Side-chain swaps in an antibody Fv against an ascorbate-specific EIIA protein

The target is the EIIA component of an ascorbate-specific phosphotransferase system from Bacillota, or possibly one domain of it.

Target sequence: MLEELVNTEDIELGLQTNDWEDAIRKSSRRLLEKGAIEQRYVESMIDVVKETGPYFVLGNHIALAHTRPENGATKLGMSFTTLNPPIEFGSENFDPIKLIITFSATDSKAHLLVMSELASILSDEEILEELFRSKTEEAFLSTLINALDE

Starting Fv: VH: QVQLVQSGAEVKKPGSSVKVSCKASGGNFRNYTDGWVRQAPGQGLEWVGSVASDDGTANYARKFQGRVTITADKSSNIAYMELTSLRFEDTAVYYCARSNPLFAEYPDDNIHLLFDVWGQGTTVTVSS VL: QSALTQPPSASGSPGQSVTISCTGTYNDVEWVDRVSWYQQHAGKVPKLMIFEADIRPSGVPDRFSGSKSGNTASLTVSGLQAEDEADYYCSSYSSSNGVLVFGGGTKLTVL

Folding the sequences together gives this model.
């Protein structure tokens, strides 16, 4: 599923941002442009982080930027954004964040399928290091897709 | 990848208690659910209970209610299962397993306990 | 009675297909949507093979498939291979009751 969902247009490398809020806004641009999320979805993510802290920081310097689908998810979407420099989200043990994965789904089954594929990638430190070092969107995508074939 | 390493084998007398530990390393997901599943010799898998890392909420299978306590220590990344008033029938291999938070997050209040990572098992033998 | 019922054994020859059933005692069809299947080789830890009735995790061969019909979930192993010989368990999770239930297990023998 991930192979069909993401192409090089959904990958942005070396994004410069001012802080975590700016990082969320800029990394959400791809899904906004595709119509997969509405602006209120972006605001919801920011509001929840302000209220409860960085709930979507997963570990290994990765954030999975998403919120509840009723807050403005309109279809399945995913994008990958690497940050240069990495940004602190206020997570004591997992800062700074090097990669934001922005995600939306309106269907629980599609959500679970995509998360299952991501889980194998996000737990492998060698794959993550390769993703973090990618210099082109094509190389990033190739690493991602090859990891799924494993 | 997350790895779960459990404490060593235990030999216990009937009426005593056992506390099994499960340490996670790698993959360091923030919010996860740890489950405990046992398997008596020659028998099938049996769920004992689970604990959510975010608020410590535990759920137990009815047959263990009142005898089991499952906890998680977020700071050390160790989960524990304590079973009291041990009986001969409690002789089993006890597995810890982890449900990835990616499976449980925001699917319309449905919680999906999908154990994709398993510890090596801890043999508990209840013998007089 | 809230157990998931599986046949105690199943068998097939290499290259054949084998289907293992998991039947719930509830009159609630939603439990079949949340069925998972685990494979356990002798002396090994269980491995998740199927979840949400028919989703295959990364790394699981495509000869393993899940399906559902009425109050029964099924695991099908096509192109049977010697290494498929194992115990297979279905499970389902009740979010309303906060409990997970395993079926009794099916020993799959490759002849």
């Amino acid at each position: 599923m991930l192979e069909e969902l993401v192409n090089t247009e959904d990958i942005e490398l070396g994004l410069q941002t001012n802080d975590w809020e700016d990082a969320i806004r800029k990394s959400s641009r791809r899904l906004l442009e595709k119509g997969a999320i509405e602006q209120r979805y972006v605001e919801s993510m920011i509001d929840v982080v302000k209220e409860t802290g960085p709930y979507f920081v997963l570990g290994n310097h990765i954030a999975l930027a998403h919120t509840r689908p009723e807050n403005g998810a309109t279809k399945l979407g995913m994008s990958f954004t690497t940050l240069n420099p990495p940004i602190e989200f206020g997570s004591e043990n997992f800062d700074p964040i090097k990669l934001i994965i922005t995600f939306s789904a309106t269907d629980s089954k599609a959500h679970l399928l995509v998360m299952s594929e991501l889980a194998s990638i996000l737990s492998d430190e060698e794959i993550l290091e390769e993703l973090f070092r990618s210099k082109t969107e094509e190389a990033f995508l190739s690493t991602l897709i090859n990891a799924l074939d494993e | 990848q997350v790895q779960l390493v459990q404490s060593g084998a235990e030999v216990k007398k009937p009426g005593s208690s056992v506390k099994v530990s499960c340490k996670a390393s790698g993959g360091n997901f923030r919010n996860y659910t740890d489950g405990w599943v046992r398997q008596a010799p020659g028998q099938g898998l049996e769920w004992v209970g689970s604990v959510a890392s975010d608020d410590g909420t535990a759920n137990y299978a009815r047959k263990f209610q009142g005898r089991v306590t499952i906890t998680a220590d977020k700071s050390s990344n160790i989960a524990y299962m304590e079973l009291t008033s041990l009986r001969f029938e409690d002789t089993a291999v006890y597995y810890c397993a982890r449900s990835n938070p990616l499976f449980a997050e925001y699917p319309d209040d449905n919680i999906h306990l999908l154990f994709d990572v398993w510890g090596q098992g801890t043999t508990v033998t209840v013998s007089s | 009675q809230s157990a998931l019922t599986q046949p105690p054994s199943a068998s097939g020859s290499p290259g054949q297909s084998v289907t293992i059933s998991c039947t719930g005692t509830y009159n609630d069809v939603e439990w079949v949507d949340r069925v998972s299947w685990y494979q356990q080789h002798a002396g090994k830890v269980p491995k998740l093979m199927i979840f949400e009735a028919d989703i295959r995790p990364s790394g699981v061969p495509d000869r393993f498939s899940g399906s559902k019909s009425g109050n029964t979930a099924s695991l099908t192993v096509s192109g049977l291979q010697a290494e498929d010989e194992a115990d297979y368990y279905c499970s389902s999770y009740s979010s309303s009751n906060g409990v997970l239930v395993f079926g009794g297990g099916t020993k799959l023998t490759v002849l």

The site combines a helical stretch, Ser108 to Leu122, with loops bearing Tyr55, Leu58, His66 and Arg68. Antibody residues are marked HC (heavy chain) or LC (light chain) and numbered sequentially along each chain; unmarked residues belong to the target. Every structure and binding effect described here is a computational prediction, not a measurement. Each mutant is built on, and compared with, the best design so far, called the reference.

1. LC P57F likely favors complex formation. In CDR-L2, the proline only grazes Ser116, and the phenylalanine finds no lasting partner, while HC Phe103 loses contact with Met115. These contacts do not explain the gain. The mutant becomes the reference.

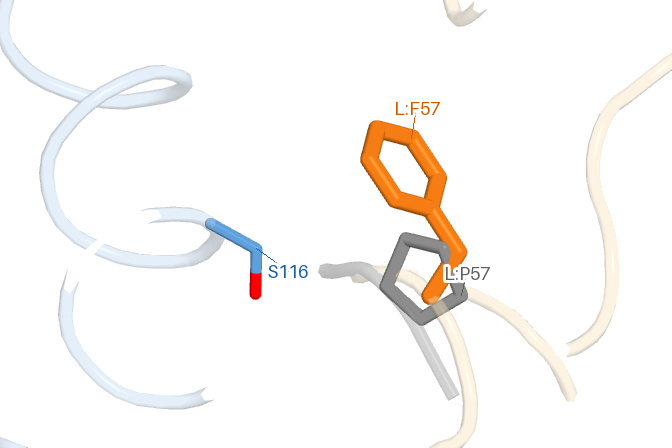
LC P57F near Ser116, with the old side chain in gray, the new one in orange and the target in blue. Throughout, dashed lines are the polar contacts of just the one model drawn; the text counts only contacts that most of the models share.

2. Once HC P107M is made, the predicted interaction stays about as strong as in the reference. This CDR-H3 proline rests against Tyr55, whereas the flexible methionine lies against Pro69, Ala105 through Ser108, and His111. HC Tyr106 loses Thr67. The new packing may simply offset what is given up, and the swap is not kept.

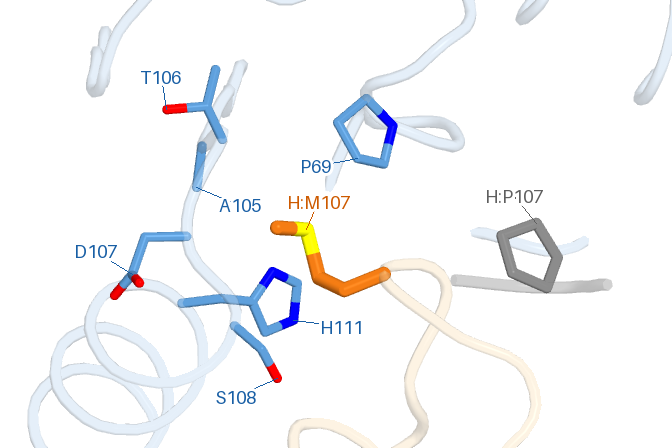
HC P107M with Pro69, Ala105 through Ser108, and His111, the old binder overlaid on the new pose.

3. Following HC G27D/HC L102I/LC I55T, predicted binding is greatly reduced, and no reliable complex emerges. In the reference, HC Leu102 of CDR-H3 nestles among Leu58, Met115, Leu118 and Ala119, LC Ile55 meets Lys109 and Leu113, and HC Gly27 skims Asn60, Ser123 and Glu125. Altered branching in the hydrophobic patch, a polar threonine beside Leu113, or an acid near Glu125 could each be responsible. The reference stands.

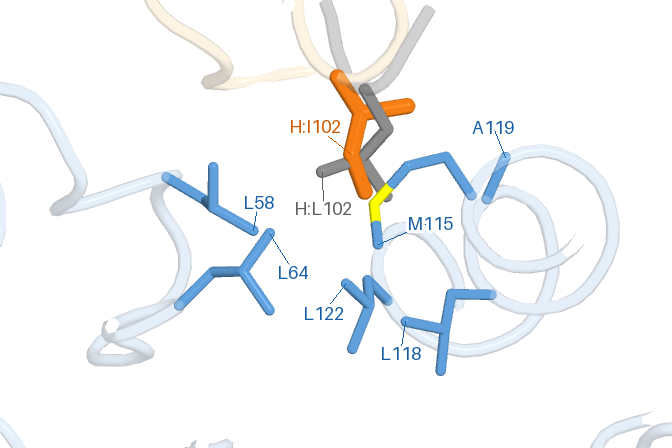
HC L102I among Leu58, Met115, Leu118 and Ala119.

4. The LC I55R variant probably binds much less strongly. The CDR-L2 isoleucine packs against Lys109 and Leu113; with arginine, the Fv cannot be placed with confidence. This single swap suggests that the spot needs a compact nonpolar side chain, and a positive charge beside Lys109 may add repulsion. Isoleucine stays.

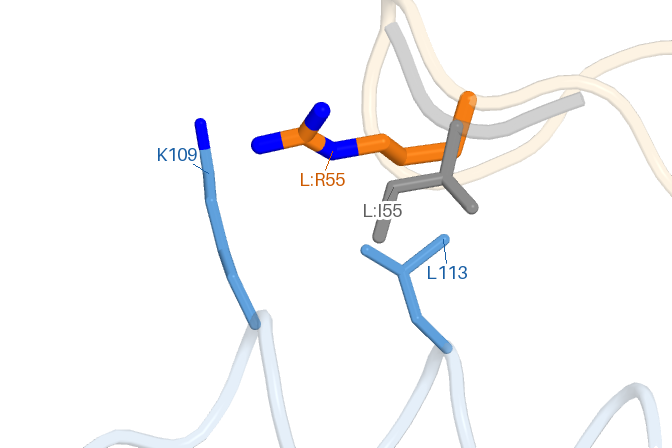
LC I55R beside Lys109 and Leu113.

5. For HC L102W/HC P107Y/LC F57R, the prediction is that binding is sharply down. The modelled complex is too uncertain to interpret. Tryptophan may overfill the hydrophobic patch that HC Leu102 occupies, although the mutant also replaces the proline that meets Tyr55 and adds a charge where LC Phe57 has no steady contact. All three swaps are discarded.

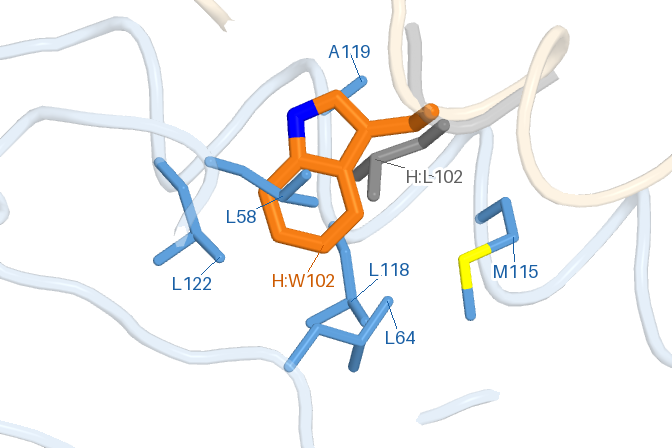
HC L102W among Leu58, Met115, Leu118 and Ala119.

6. HC H112E likely leaves complex formation about the same. Histidine and glutamate both pack against Leu112 from CDR-H3, which suggests that this contact depends more on side-chain reach than on charge. The reference keeps its histidine.

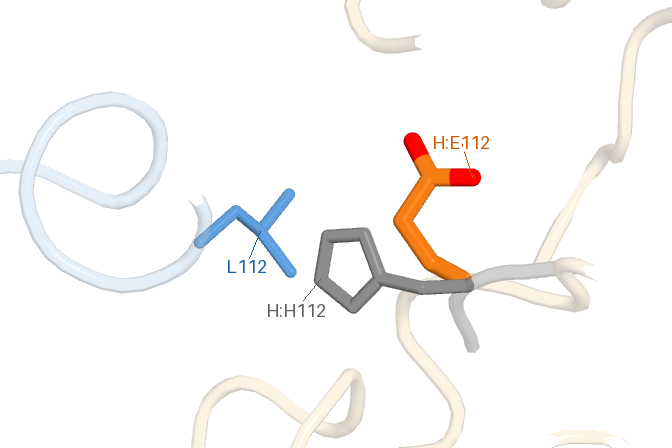
HC H112E next to Leu112.

7. With HC F103L/LC F51V/LC E52D in place, the interaction is predicted to be undermined, and its geometry becomes uncertain. All three original residues face the helix: HC Phe103 touches Ser116, LC Glu52 touches Leu112, and the framework residue LC Phe51 touches both. Each replacement is smaller, so together they plausibly leave this surface poorly covered. None is retained.

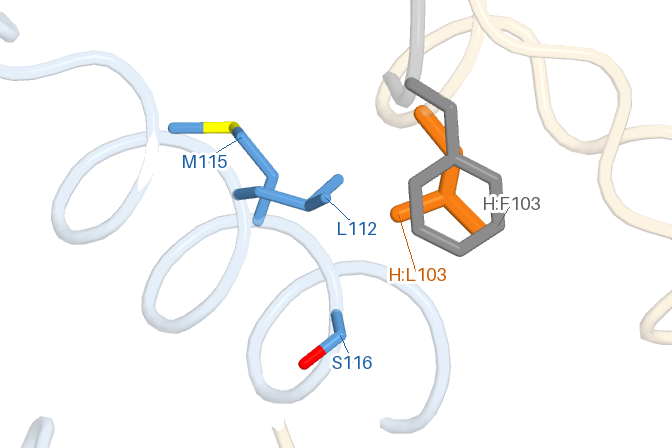
HC F103L facing Leu112, Met115 and Ser116.

8. Following HC L102Y/HC D108E/LC D54T, computed binding falls steeply, with no dependable binding mode. Tyrosine brings bulk and a hydroxyl to the patch around Met115. Glutamate lengthens the acid that pairs with Arg68, and threonine removes the one that pairs with Lys109. Every replacement of HC Leu102 has accompanied a large loss, though always alongside other swaps. The reference is unchanged.

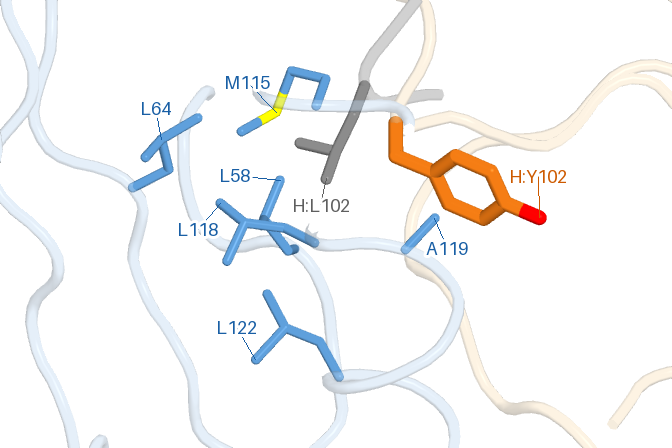
HC L102Y among Leu58, Met115, Leu118 and Ala119.

9. The HC F29I/F103L/D108S variant probably binds far more weakly, and its position on the target is unresolved. In the reference, HC Phe29 of CDR-H1 lies on Leu58 and Leu122, HC Phe103 on Ser116, and HC Asp108 forms a salt bridge with Arg68. The mutant reshapes nonpolar contacts and removes a charge at once, so the cause cannot be singled out. It is set aside.

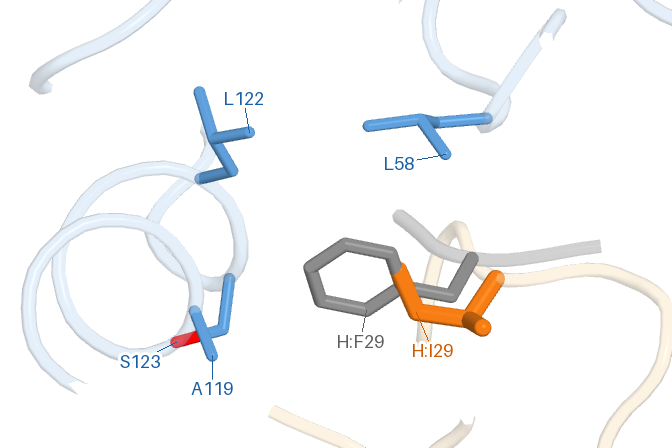
HC F29I near Leu58 and Leu122.

10. The forecast for HC F29D/Y106W/P107G is that binding is far down, with no trustworthy structure for the complex. HC Tyr106 normally lies along His66 through Pro69 and hydrogen-bonds to His111, a bond that tryptophan may be unable to reproduce. Aspartate puts charge where phenylalanine meets Leu58 and Leu122, and glycine may loosen the loop at Tyr55. The reference remains.

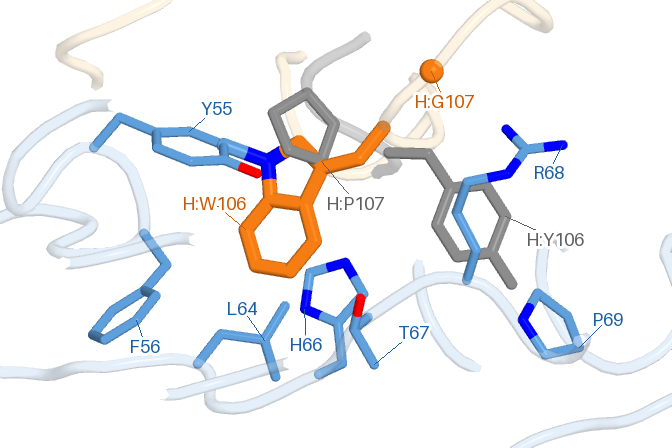
HC Y106W/P107G near Tyr55, His66, Thr67, Arg68 and Pro69.

11. HC F29L/A104R/E105L likely favors complex formation by a wide margin. HC Glu105 of CDR-H3 only brushes His66 and His111, but leucine packs against Ser108, His111 and Leu112 and makes a backbone hydrogen bond to His66. Trading a charge for nonpolar packing is a plausible source of the gain, although no mutant isolates it. HC Leu29 keeps Leu58 and exchanges Leu122 for Gly59, while position 104 stays out of steady contact. Elsewhere, HC Phe103 regains Met115, LC Phe57 reaches Ser116, and HC Asp109 loses its salt bridge to Arg68. This mutant is the new reference.

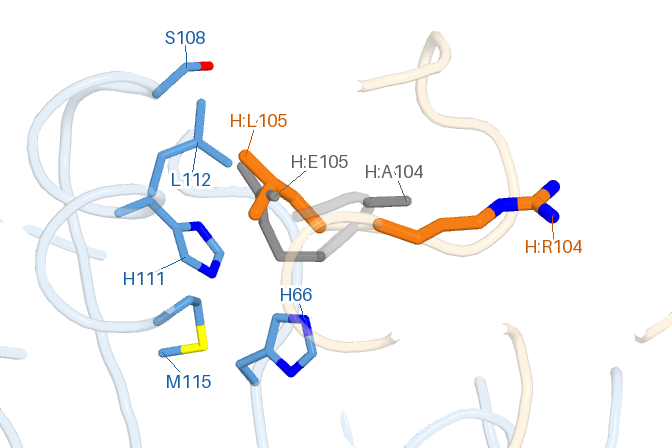
HC E105L/A104R with His66, Ser108, His111 and Leu112.

12. Once HC T33V/H112T/L114I is introduced, the modelled interaction weakens. HC His112 packs against Leu112 and HC Leu114 grazes it, but neither replacement holds that contact; position 33 has no steady partner either way. Threonine may lack the reach that histidine and glutamate share. HC Phe103 also loses Met115, and HC Tyr106 loses Pro69. LC Ile55 now meets Leu112 and the HC Asp109 salt bridge returns, apparently without compensating. The swaps are dropped.

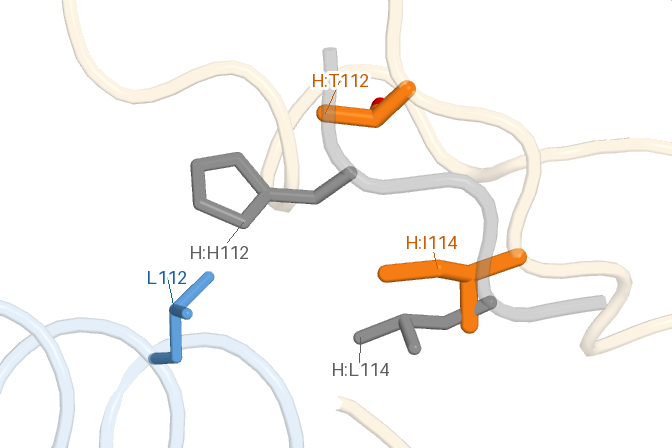
HC H112T/L114I beside Leu112.

13. Following HC N31G/HC A52N/LC S95P, predicted binding is enhanced. These positions lie in CDR-H1, CDR-H2 and CDR-L3. Only HC Asn31 touches the target beforehand, lightly at Tyr55, and none of the new residues makes a lasting contact. However, HC Leu29 now reaches Leu122, and HC Asn100 and HC Phe103 pack against Ala119, the latter giving up Met115. The benefit is presumably indirect, perhaps through loop shape. All three swaps enter the reference.

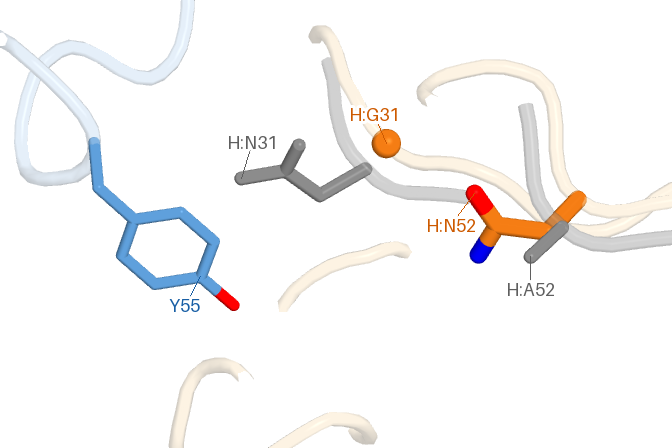
HC N31G/A52N shown with Tyr55.

14. The HC D54Y/HC L105F/LC I55V variant probably binds much less tightly. HC Phe105 retains the backbone bond to His66 but gives up Leu112 for Pro69 and Asp107. The shorter LC Val55 keeps Lys109 and loses Leu113, and the recently gained contacts with Ala119 and Leu122 disappear. HC Tyr54 newly packs against Tyr55, HC Asn28 hydrogen-bonds to Asn60, and the HC Leu102 backbone bonds to His111. The loss suggests that such additions cannot replace nonpolar packing along the helix. The mutant is not adopted.

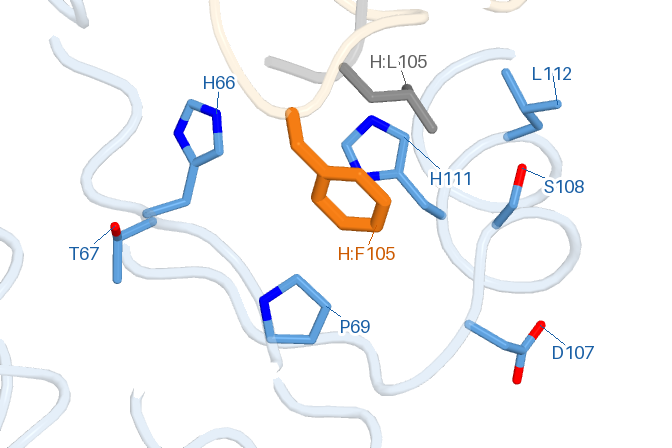
HC L105F with His66, Pro69, Asp107, His111 and Leu112.

15. For HC L29F/R104N/D108T, the computed result is that binding is markedly down. The restored phenylalanine touches Leu122 but not Leu58, and position 104 again lacks a steady partner. Threonine only skims Arg68, where aspartate forms a salt bridge. HC Leu105 shifts from Ser108 toward His66 and the target's Phe103 and Met115, while HC Asn100 and HC Phe103 leave Ala119. Lost charge pairing and displaced packing may both contribute. The reference holds.

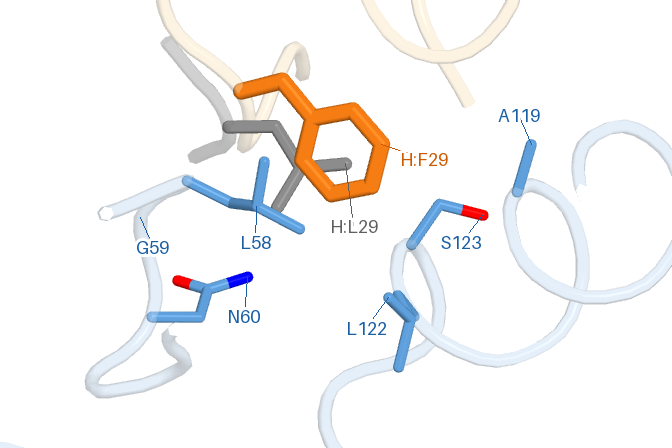
HC L29F near Leu58 and Leu122.

16. HC D109Y likely disfavors complex formation strongly. In the current reference, this CDR-H3 aspartate again forms a salt bridge with Arg68. Tyrosine makes only glancing contact there, and HC Phe103 loses Ala119. A small acid appears to suit the position, but mutant 11 improves without this bridge, so the ring's bulk may matter as well as the missing charge. Aspartate stays.

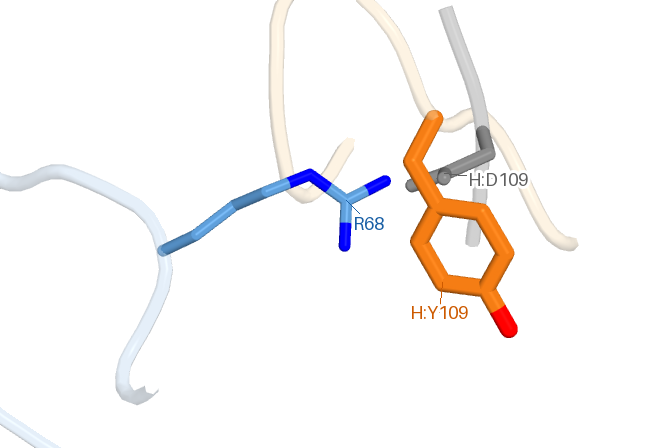
HC D109Y beside Arg68.

The best design overall is mutant 13, carrying HC F29L/N31G/A52N/A104R/E105L and LC P57F/S95P. It is predicted to bind far better than the starting Fv, with a confidently modelled interface.

Final Fv: VH: QVQLVQSGAEVKKPGSSVKVSCKASGGNLRGYTDGWVRQAPGQGLEWVGSVNSDDGTANYARKFQGRVTITADKSSNIAYMELTSLRFEDTAVYYCARSNPLFRLYPDDNIHLLFDVWGQGTTVTVSS VL: QSALTQPPSASGSPGQSVTISCTGTYNDVEWVDRVSWYQQHAGKVPKLMIFEADIRFSGVPDRFSGSKSGNTASLTVSGLQAEDEADYYCSSYSPSNGVLVFGGGTKLTVL

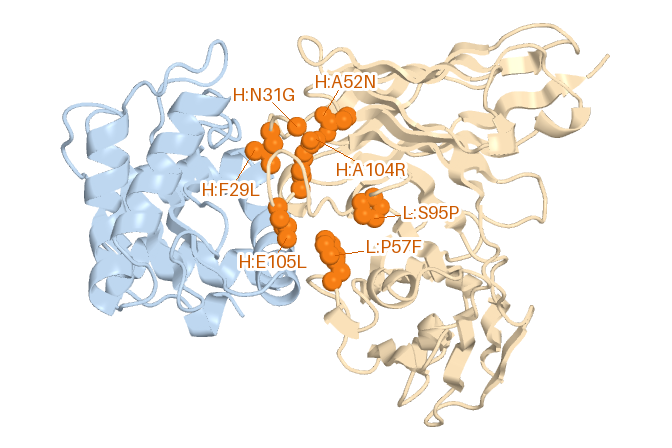
The final complex, with the target in pale blue, the Fv in pale orange and side chains that differ from the start as orange spheres.

The predictions favor close nonpolar coverage of the target's helix and neighboring Leu58. Leucine appears to suit HC 29 against Leu58 and Leu122, HC 102 in the Met115 patch, and HC 105 against His111 and Leu112. HC Phe103 and LC Phe51 cover Leu112 and Ser116, and LC Ile55 covers Lys109 and Leu113. HC 112 seems to need enough reach to meet Leu112, with histidine or glutamate serving equally.

Around this core, the favored design places HC Tyr106 along the His66 loop and aspartates opposite positive charges: HC 108 and 109 at Arg68, and LC 54 at Lys109. Backbone hydrogen bonds join HC Arg30 to Leu58 and HC Leu105 to His66.

The clearest swaps to avoid, each predicted to be costly on its own, are arginine at LC 55 and tyrosine at HC 109. Combined swaps also caution against aromatic rings at HC 102 or 105, shorter side chains facing Leu112 or Leu113, and removal of the paired aspartates.